User: The target is a DUF1643 domain-containing protein from Bacillus: MIRDAIIEGNHRYSLTRVWDITNENRALFIMLNPSTADEQQDDMTTKRCINFAKRWKCGSLEICNLFSYRTTYPKDLRKLPYPDIIGEKNRYYLEKAFKEATIVVVAWGKQGKLHKQSTHIHPLLKQWSHEHKKTIYCLGFLRNKEPRHPLYAPTETEIIDFFTNPPFDGGKLPCKIGKQ

The starting design is a 63-residue minibinder: VRRLSIDPDSDDYFERLMEGILKLIRSGRLSPDRAEFYRRVVREYGKFVKDPELRRELKELLK

Here is the predicted structure of the unmutated complex.
């Protein structure tokens, strides 16, 4: 497996995993913030995302975040100044990853409300969805309307449209001729 | 800065990977960003290829 990470100081802008170079399909997960995973090791969240991406017939995974600041304690993001928790390159790497992805999944969990960040990114994601002609998916919604985190999604969870609720079609992905 | 790591699963993993990457880059079908990514893999790990002919082709790819 090829492992890559873009890390500058306390920020991780991107995490990439490639297990099949002949499969051009890539899943992008947009998460809350980076934790312990880097170019040498996977955390439990990363392992879960890889398993979902393999089910969706992808050959690679990329993880980007609402906040680029590395911490294992997402509530600590509340204490730090906003300029310190979103690195200046975060938007650049997020859009770049969005363009490269075959399937885009938002999954930052209930803490996406910190600093109203999920509200701030919402119109940008909608704009990119239209500009790049890509549906944005999620693993379901929490009570506070934030998208579910991958660790709390059942193994059989179907992706749903984040802005509307149609089934995933995939286009380039292997799929059965379906109903839904 | 980008940080790359490769986890081999067999003795011939690097040879198989580098041959696959060489074919992908030469196909001309990769996006510019993916082509750059795989060139970086070749730059950092191409030296671990034992086959002299493949190593020469990888060096030629990088100029």
């Amino acid at each position: 497996m090829i492992r890559d990470a873009i890390i500058e100081g306390n920020h991780r802008y991107s995490l990439t995993r490639v297990w099949d170079i002949t499969n051009e399909n890539r899943a992008l997960f947009i998460m809350l913030n980076p934790s312990t995973a880097d170019e040498q090791q996977d955390d439990m969240t990363t392992k879960r995302c890889i398993n979902f991406a393999k089910r969706w017939k992808c050959g690679s995974l990329e993880i980007c975040n609402l906040f680029s600041y590395r911490t294992t304690y997402p509530k600590d993001l509340r204490k730090l100044p906003y300029p310190d928790i979103i690195g200046e390159k975060n938007r650049y790497y997020l859009e770049k990853a969005f363009k490269e992805a075959t399937i885009v999944v938002v999954a930052w969990g209930k803490q996406g409300k910190l600093h109203k960040q999920s509200t701030h990114i919402h119109p940008l994601l909608k704009q990119w969805s239209h500009e790049h002609k890509k549906t944005i998916y999620c693993l379901g919604f929490l009570r506070n309307k934030e998208p579910r985190h991958p660790l709390y999604a059942p193994t059989e969870t179907e992706i749903i449209d984040f802005f509307t609720n149609p089934p995933f079609d995939g286009g380039k992905l292997p799929c059965k001729i379906g109903k839904q | 800065v980008r940080r790359l790591s490769i986890d081999p699963d067999s003795d011939d993993y690097f040879e198989r990977l580098m041959e696959g990457i060489l074919k992908l880059i030469r196909s001309g079908r990769l996006s510019p960003d993916r082509a750059e990514f795989y060139r970086r893999v070749v730059r950092e790990y191409g030296k671990f290829v034992k086959d002299p002919e493949l190593r020469r082709e990888l060096k030629e790819l990088l100029k």

Where do they meet?

Advisor: The binder's first strand pairs with the target's strand from M1 to I7. Its first two helices cover the target's I2, V18 and I21, and the second also reaches K96 and E100. All structures and outcomes here come from computation, not experiment. Each mutant is compared with the template, the best design so far.

User: Is the binder predicted to bind better with V1F, I6E and S31R?

Advisor: No, far worse, with no reliable pose. In the template, V1 pairs with the target's I7, I6 rests on its I2, and loop residue S31 hydrogen-bonds to its E100. A charge against I2 could be costly, but the mutations can't be judged separately.

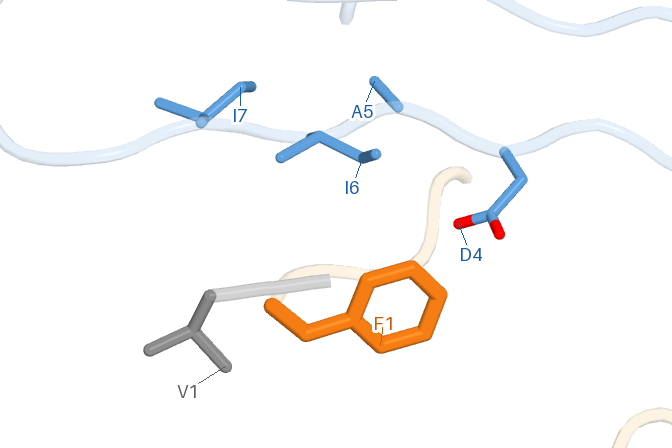
V1F beside the target's D4 to I7, with the old side chain gray, the new one orange and target residues blue. In every panel, a dashed line is a polar contact in that particular model; the description keeps to bonds found in a majority of the models.

User: Do L24M and F37Y give the target a stronger predicted partner?

Advisor: No, a much weaker one, whose position is uncertain. L24, in the first helix, touches the target's I21, while F37, in the second, covers its I2, D4 and V18. A flexible methionine or an added hydroxyl may disturb this mostly nonpolar fit.

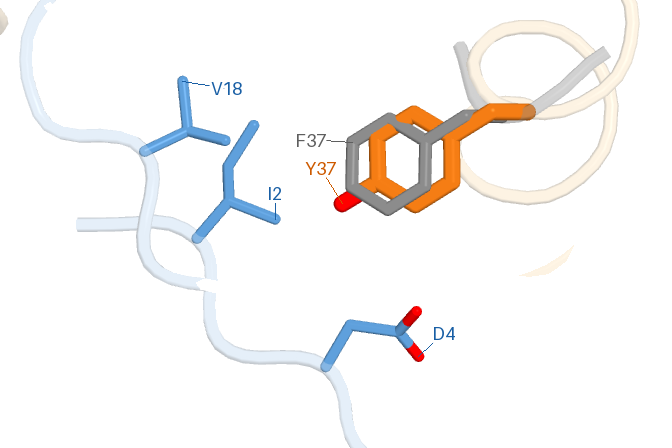
F37Y overlaid on the template's pose, near the target's I2, D4 and V18.

User: Estimate whether Y38L improves, impairs or maintains binding.

Advisor: It likely impairs it, and the model finds no convincing placement. Y38, in the second helix, lies against the target's I21. Leucine is also hydrophobic, so the ring's reach or shape probably matters.

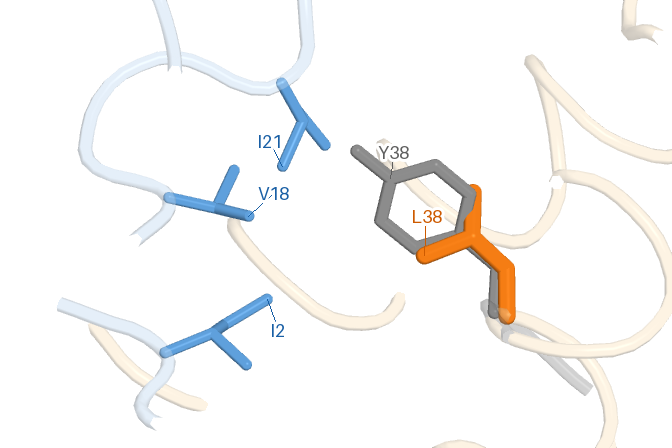
Y38L overlaid on the template's pose, near the target's I2, V18 and I21.

User: Would the L4A mutant be expected to bind less well?

Advisor: Yes, much less well, with no dependable pose. Strand residue L4 only grazes the target's I2, R3, D4 and E39, which hardly explains the loss. Its bulk may help hold the binder's strand in place.

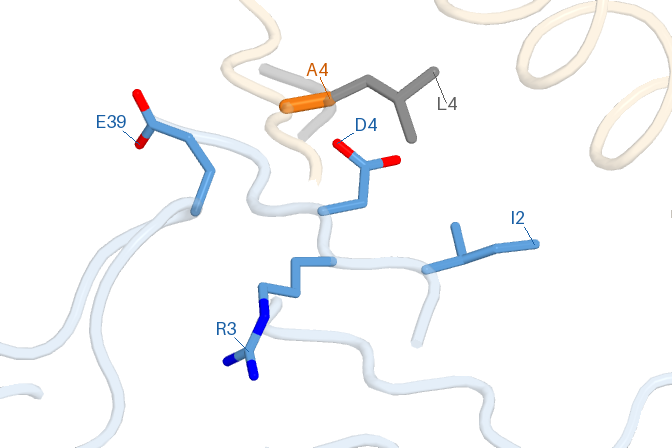
L4A beside the target's I2, R3, D4 and E39.

User: Would D33E with R34K help or hurt the predicted interaction?

Advisor: Hurt, badly, leaving the pose unresolved. In the second helix, D33 touches the target's K96 but sits near the like-charged E100. R34 salt-bridges to E100 and hydrogen-bonds to the target's backbone at E24 and E100. Both charges survive, so geometry may be the problem: lysine lacks arginine's broad hydrogen-bonding head.

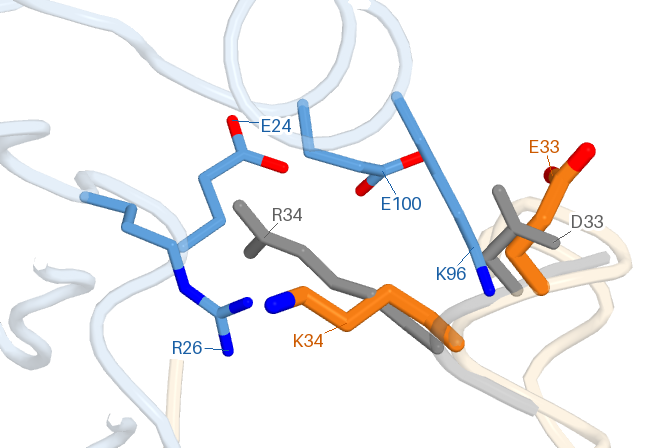
D33E and R34K overlaid on the template's pose, near the target's E24, R26, K96 and E100.

User: True or false: R3Q, S5N and G20L would cost the binder some predicted binding.

Advisor: True, a lot is lost, and no trustworthy pose emerges. The binder's R3 and S5 pair with the target's A5 and R3, and both touch its E39. G20, in the first helix, just brushes the target's I21. Losing a positive charge near E39 is one possible cause.

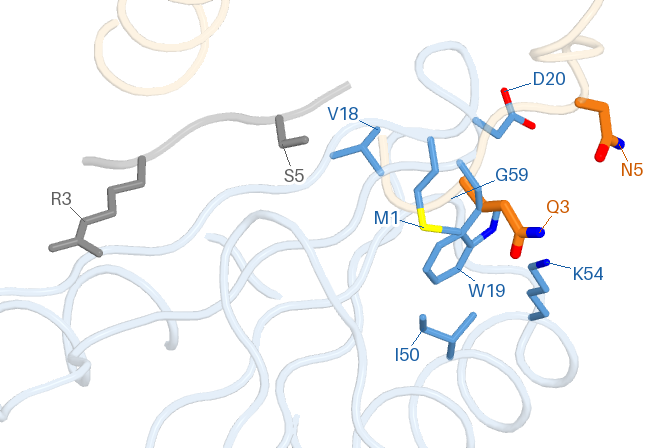
R3Q and S5N overlaid on the template's pose, with target residues including M1, V18, W19 and D20.

User: Does the model have it binding better with S5E, L24A and R34K?

Advisor: No, far worse, and it can't place the binder with confidence. S5E puts an acid by the target's E39, L24A trims a side chain covering its I21, and R34K alters the link to its E100. Any of these might contribute.

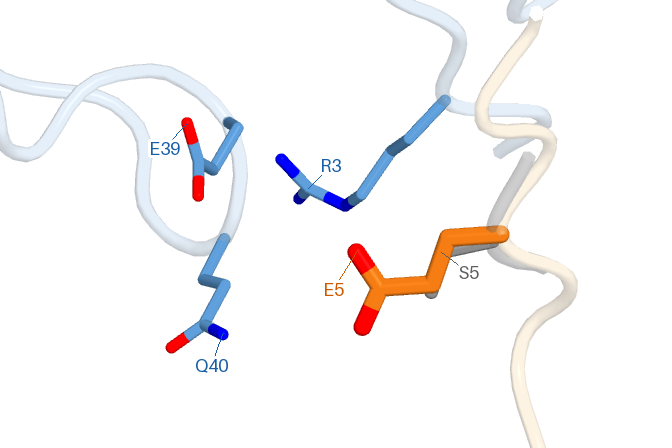
S5E beside the target's R3, E39 and Q40.

User: Could you check whether S5D makes a stronger partner in the predictions?

Advisor: No, a much weaker one, without a settled pose. The template's S5 touches the target's E39 and hydrogen-bonds to its backbone. Aspartate may lose that bond and repel the glutamate.

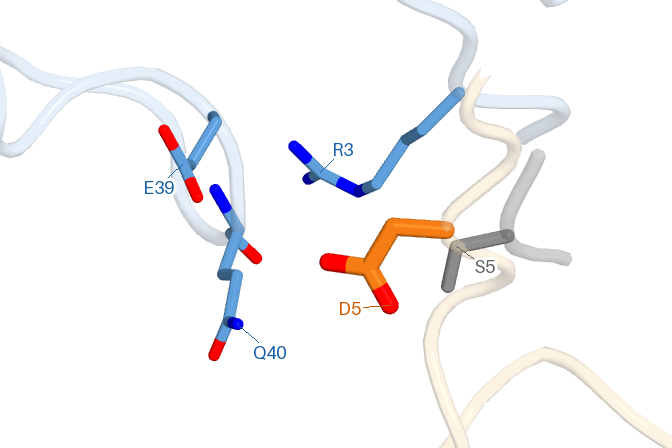
S5D beside the target's R3, E39 and Q40.

User: What is the estimated effect of R34Y on binding?

Advisor: It likely impairs it severely, and the pose is unreliable. Tyrosine removes a positive charge near the target's R26, but it can't form the salt bridge to E100 and probably can't reproduce arginine's bonds to the target's backbone.

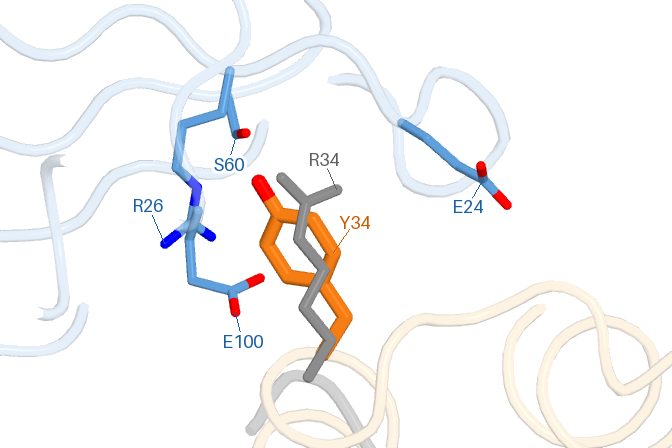
R34Y among the target's E24, R26, S60 and E100.

User: Would the D33R mutant bind less well in the model?

Advisor: Yes, less well, with no clear placement. The mutation removes an acid near the target's E100 but puts a long, positive side chain by its K96, perhaps trading one repulsion for another.

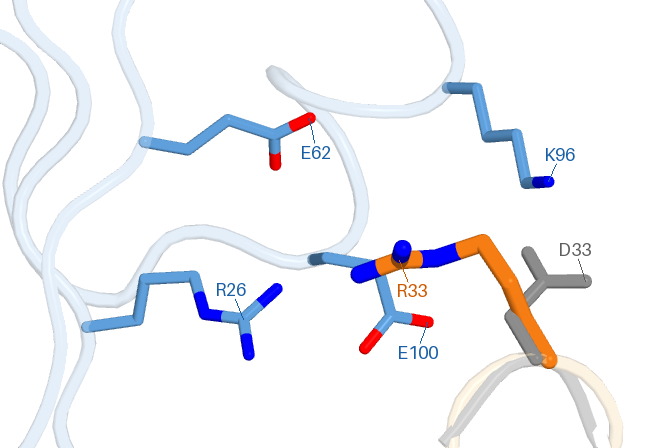
D33R overlaid on the template's pose, near the target's R26, E62, K96 and E100.

User: Are V1L, S5T and I21M expected to help or hurt?

Advisor: Hurt, greatly, and the pose is in doubt. V1 and S5 belong to the paired strand, while the binder's I21, in the first helix, only skims the target's I21. The contacts don't explain why such mild substitutions cost so much.

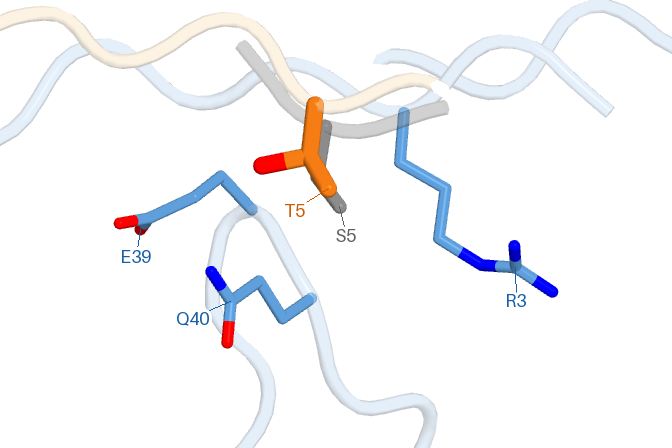
S5T beside the target's R3, E39 and Q40.

User: True or false: L17F, R34Y and R40T would reduce predicted binding.

Advisor: True, sharply, with no credible pose. L17, in the first helix, touches the target's I2 and I21, and R40, in the second, salt-bridges to its D4. R34Y is very costly alone, presumably through its lost bonds to the target's E100, so this says little about the others.

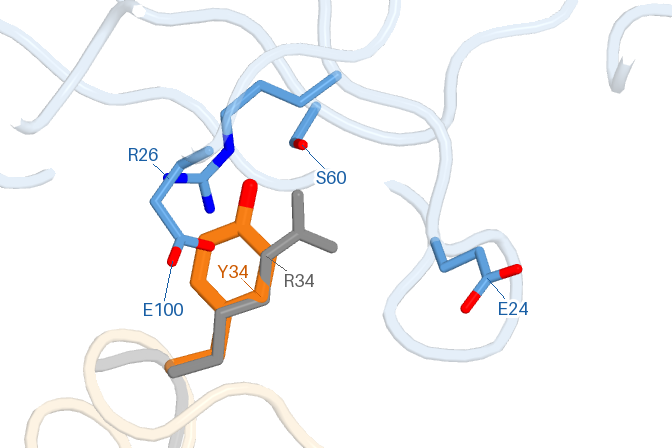
R34Y overlaid on the template's pose, near the target's E24, R26, S60 and E100.

User: Is the binder predicted to bind better with V1G?

Advisor: Yes, better, and this mutant replaces the starting design as the template. Glycine keeps valine's backbone hydrogen bond to the target's I7, so that bond needs no side chain. The contacts don't account for the gain.

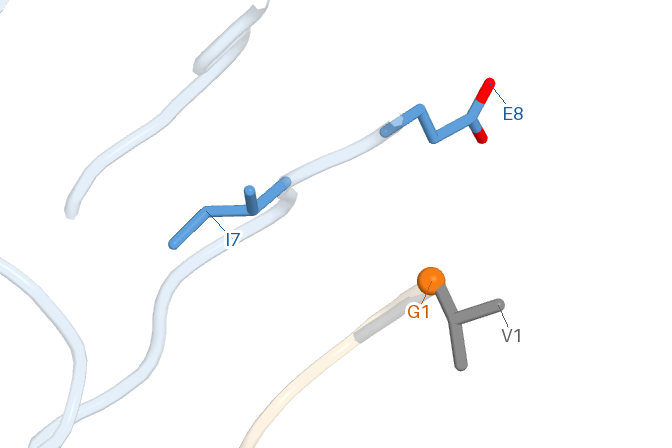
V1G beside the target's I7 and E8.

User: Do G20Q, D33T and F48E give the target a stronger predicted partner?

Advisor: Yes, a much stronger one, and it becomes the template. Where G20 hardly reached the target's I21, Q20 lies against both I21 and T22. T33 keeps contact with the target's K96 and now rests on E100 without aspartate's like charge. Position 48, in the second helix, has no lasting target contact before or after. Added packing and relieved repulsion are plausible reasons, though no mutation is isolated.

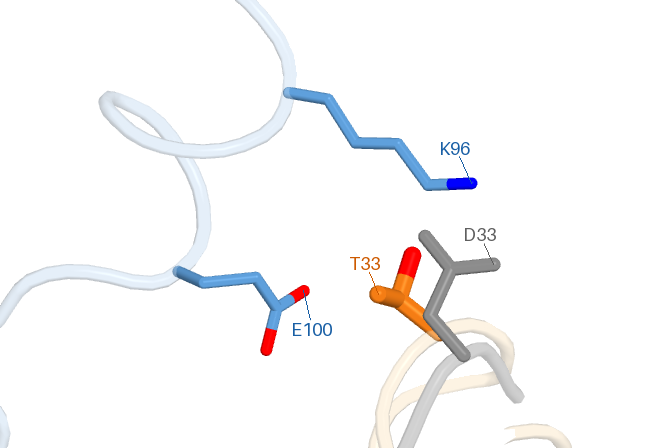
D33T beside the target's K96 and E100.

User: Estimate how L4E and Y13V affect binding.

Advisor: They likely impair it greatly. The binder's E4 presses on the target's D4, acid against acid, where leucine only grazed it. In the first helix, V13 loses tyrosine's light touch on the target's M1 and I2. The binder's R3, S5 and I6 also lose packing on the target's I7, E39 and I2, so repulsion may be unsettling the strand.

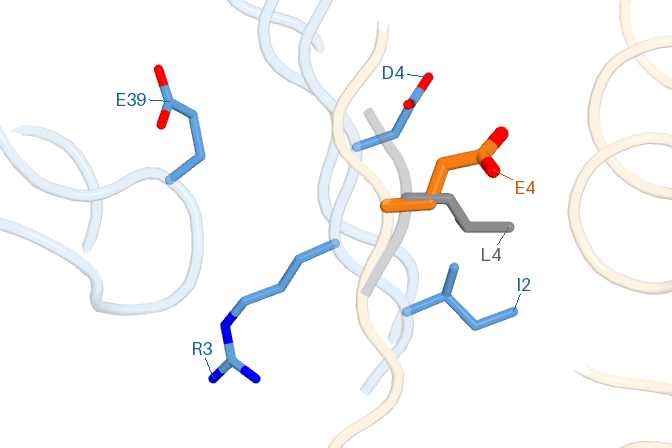
L4E beside the target's I2, R3, D4 and E39.

User: Would a mutant with R3D, D7M and F37H be expected to bind less well?

Advisor: Yes, far less well, and it sits differently. Position 3 loses its pairing with the target's A5 and its packing on I7 and E39. Position 7 loses its backbone bond to the target's M1 and its salt bridge to R3. H37 leaves the target's I2 and D4 and merely brushes E88. Together, these losses probably undo the original docking.

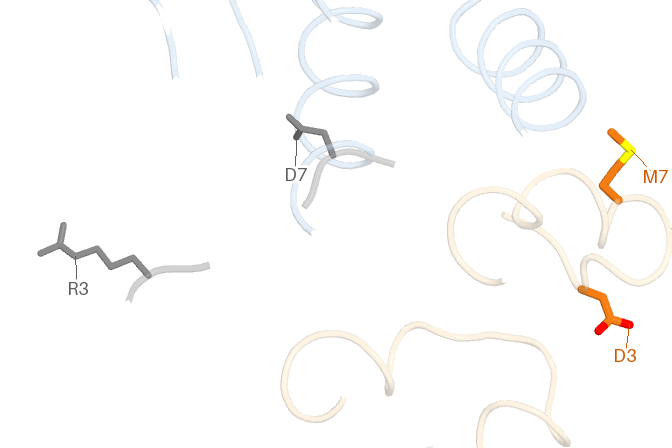
R3D and D7M with the old binder laid onto the new pose, where no target residue is close enough to draw.

User: Would R2H, S5K and L24V help or hurt the modelled interaction?

Advisor: Neither, really, so the template stays. On the strand, H2 trades arginine's salt bridge with the target's D4 for a hydrogen bond, still touches I6, and removes a like charge near K96. K5 keeps its pairing and its contact with the target's E39, adding Q40. However, V24 scarcely reaches the target's I21, and the binder's D7 loses its backbone bond to M1. Gains and losses may cancel.

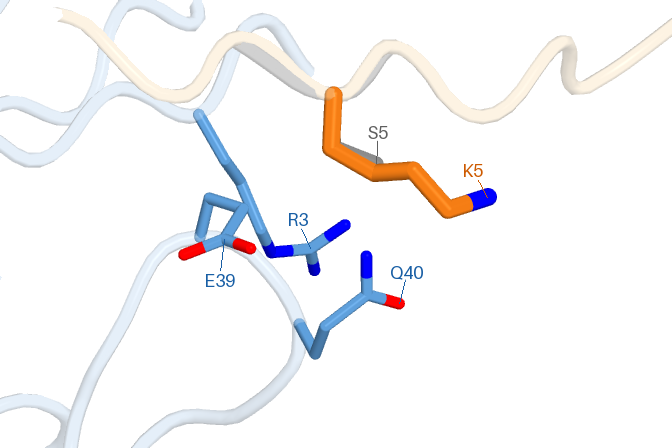
S5K beside the target's R3, E39 and Q40.

User: True or false: R2H with L17I would cost some predicted binding.

Advisor: False; it gains, and becomes the template. H2 again hydrogen-bonds to the target's D4 and touches I6, without arginine's repulsion from K96. I17 gives up the target's I2 but keeps I21. Nearby, the binder's Y13 regains a bond to the target's M1 backbone, F37 reaches V18, and its own I21 replaces Q20 against the target's I21. The helices may be seated better, but neither mutation can take sole credit.

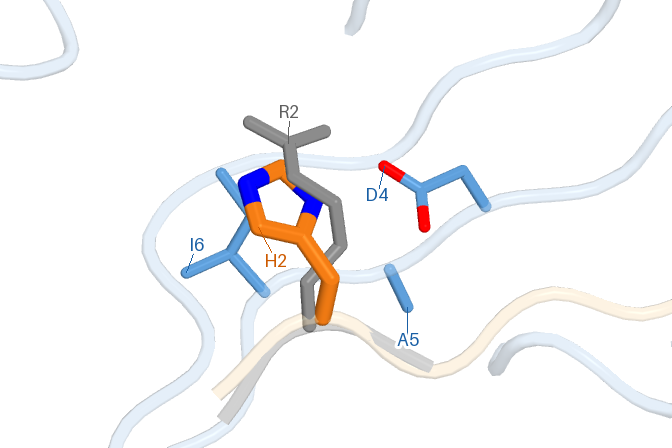
R2H beside the target's D4, A5 and I6.

User: Which design is best overall?

Advisor: That one, carrying V1G, R2H, L17I, G20Q, D33T and F48E. It is predicted to bind far better than the start, with a confidently modelled interface.

Its sequence is: GHRLSIDPDSDDYFERIMEQILKLIRSGRLSPTRAEFYRRVVREYGKEVKDPELRRELKELLK

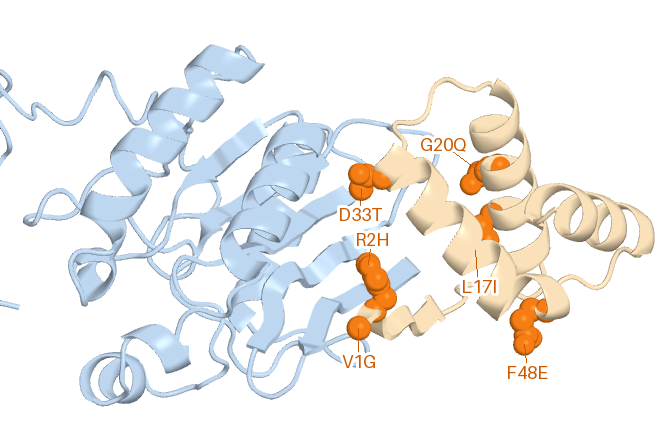
The final complex, with the target pale blue, the binder pale orange and side chains that differ from the start as orange spheres.

User: What does this target want from a binder?

Advisor: The predictions favor a strand whose positions 1, 3, 5 and 7 pair with the target's I7, A5, R3 and M1. Glycine suits position 1, and the best design has H2 bonding to the target's D4, R3 and S5 beside its E39, and D7 salt-bridging to its R3.

They also favor hydrophobic cover: the binder's I6 and F37 on the target's I2, and its I17, I21, L24 and Y38 around the target's I21, with Q20 reaching T22. At the target's E100, they favor arginine at position 34, supported by S31 and a small, neutral T33, although H2, I17, Q20 and T33 were only tested in combinations.

They disfavor acids on the strand near the target's D4 and E39, shrinking the binder's L4 or Y38, replacing R34, and long, charged side chains at position 33.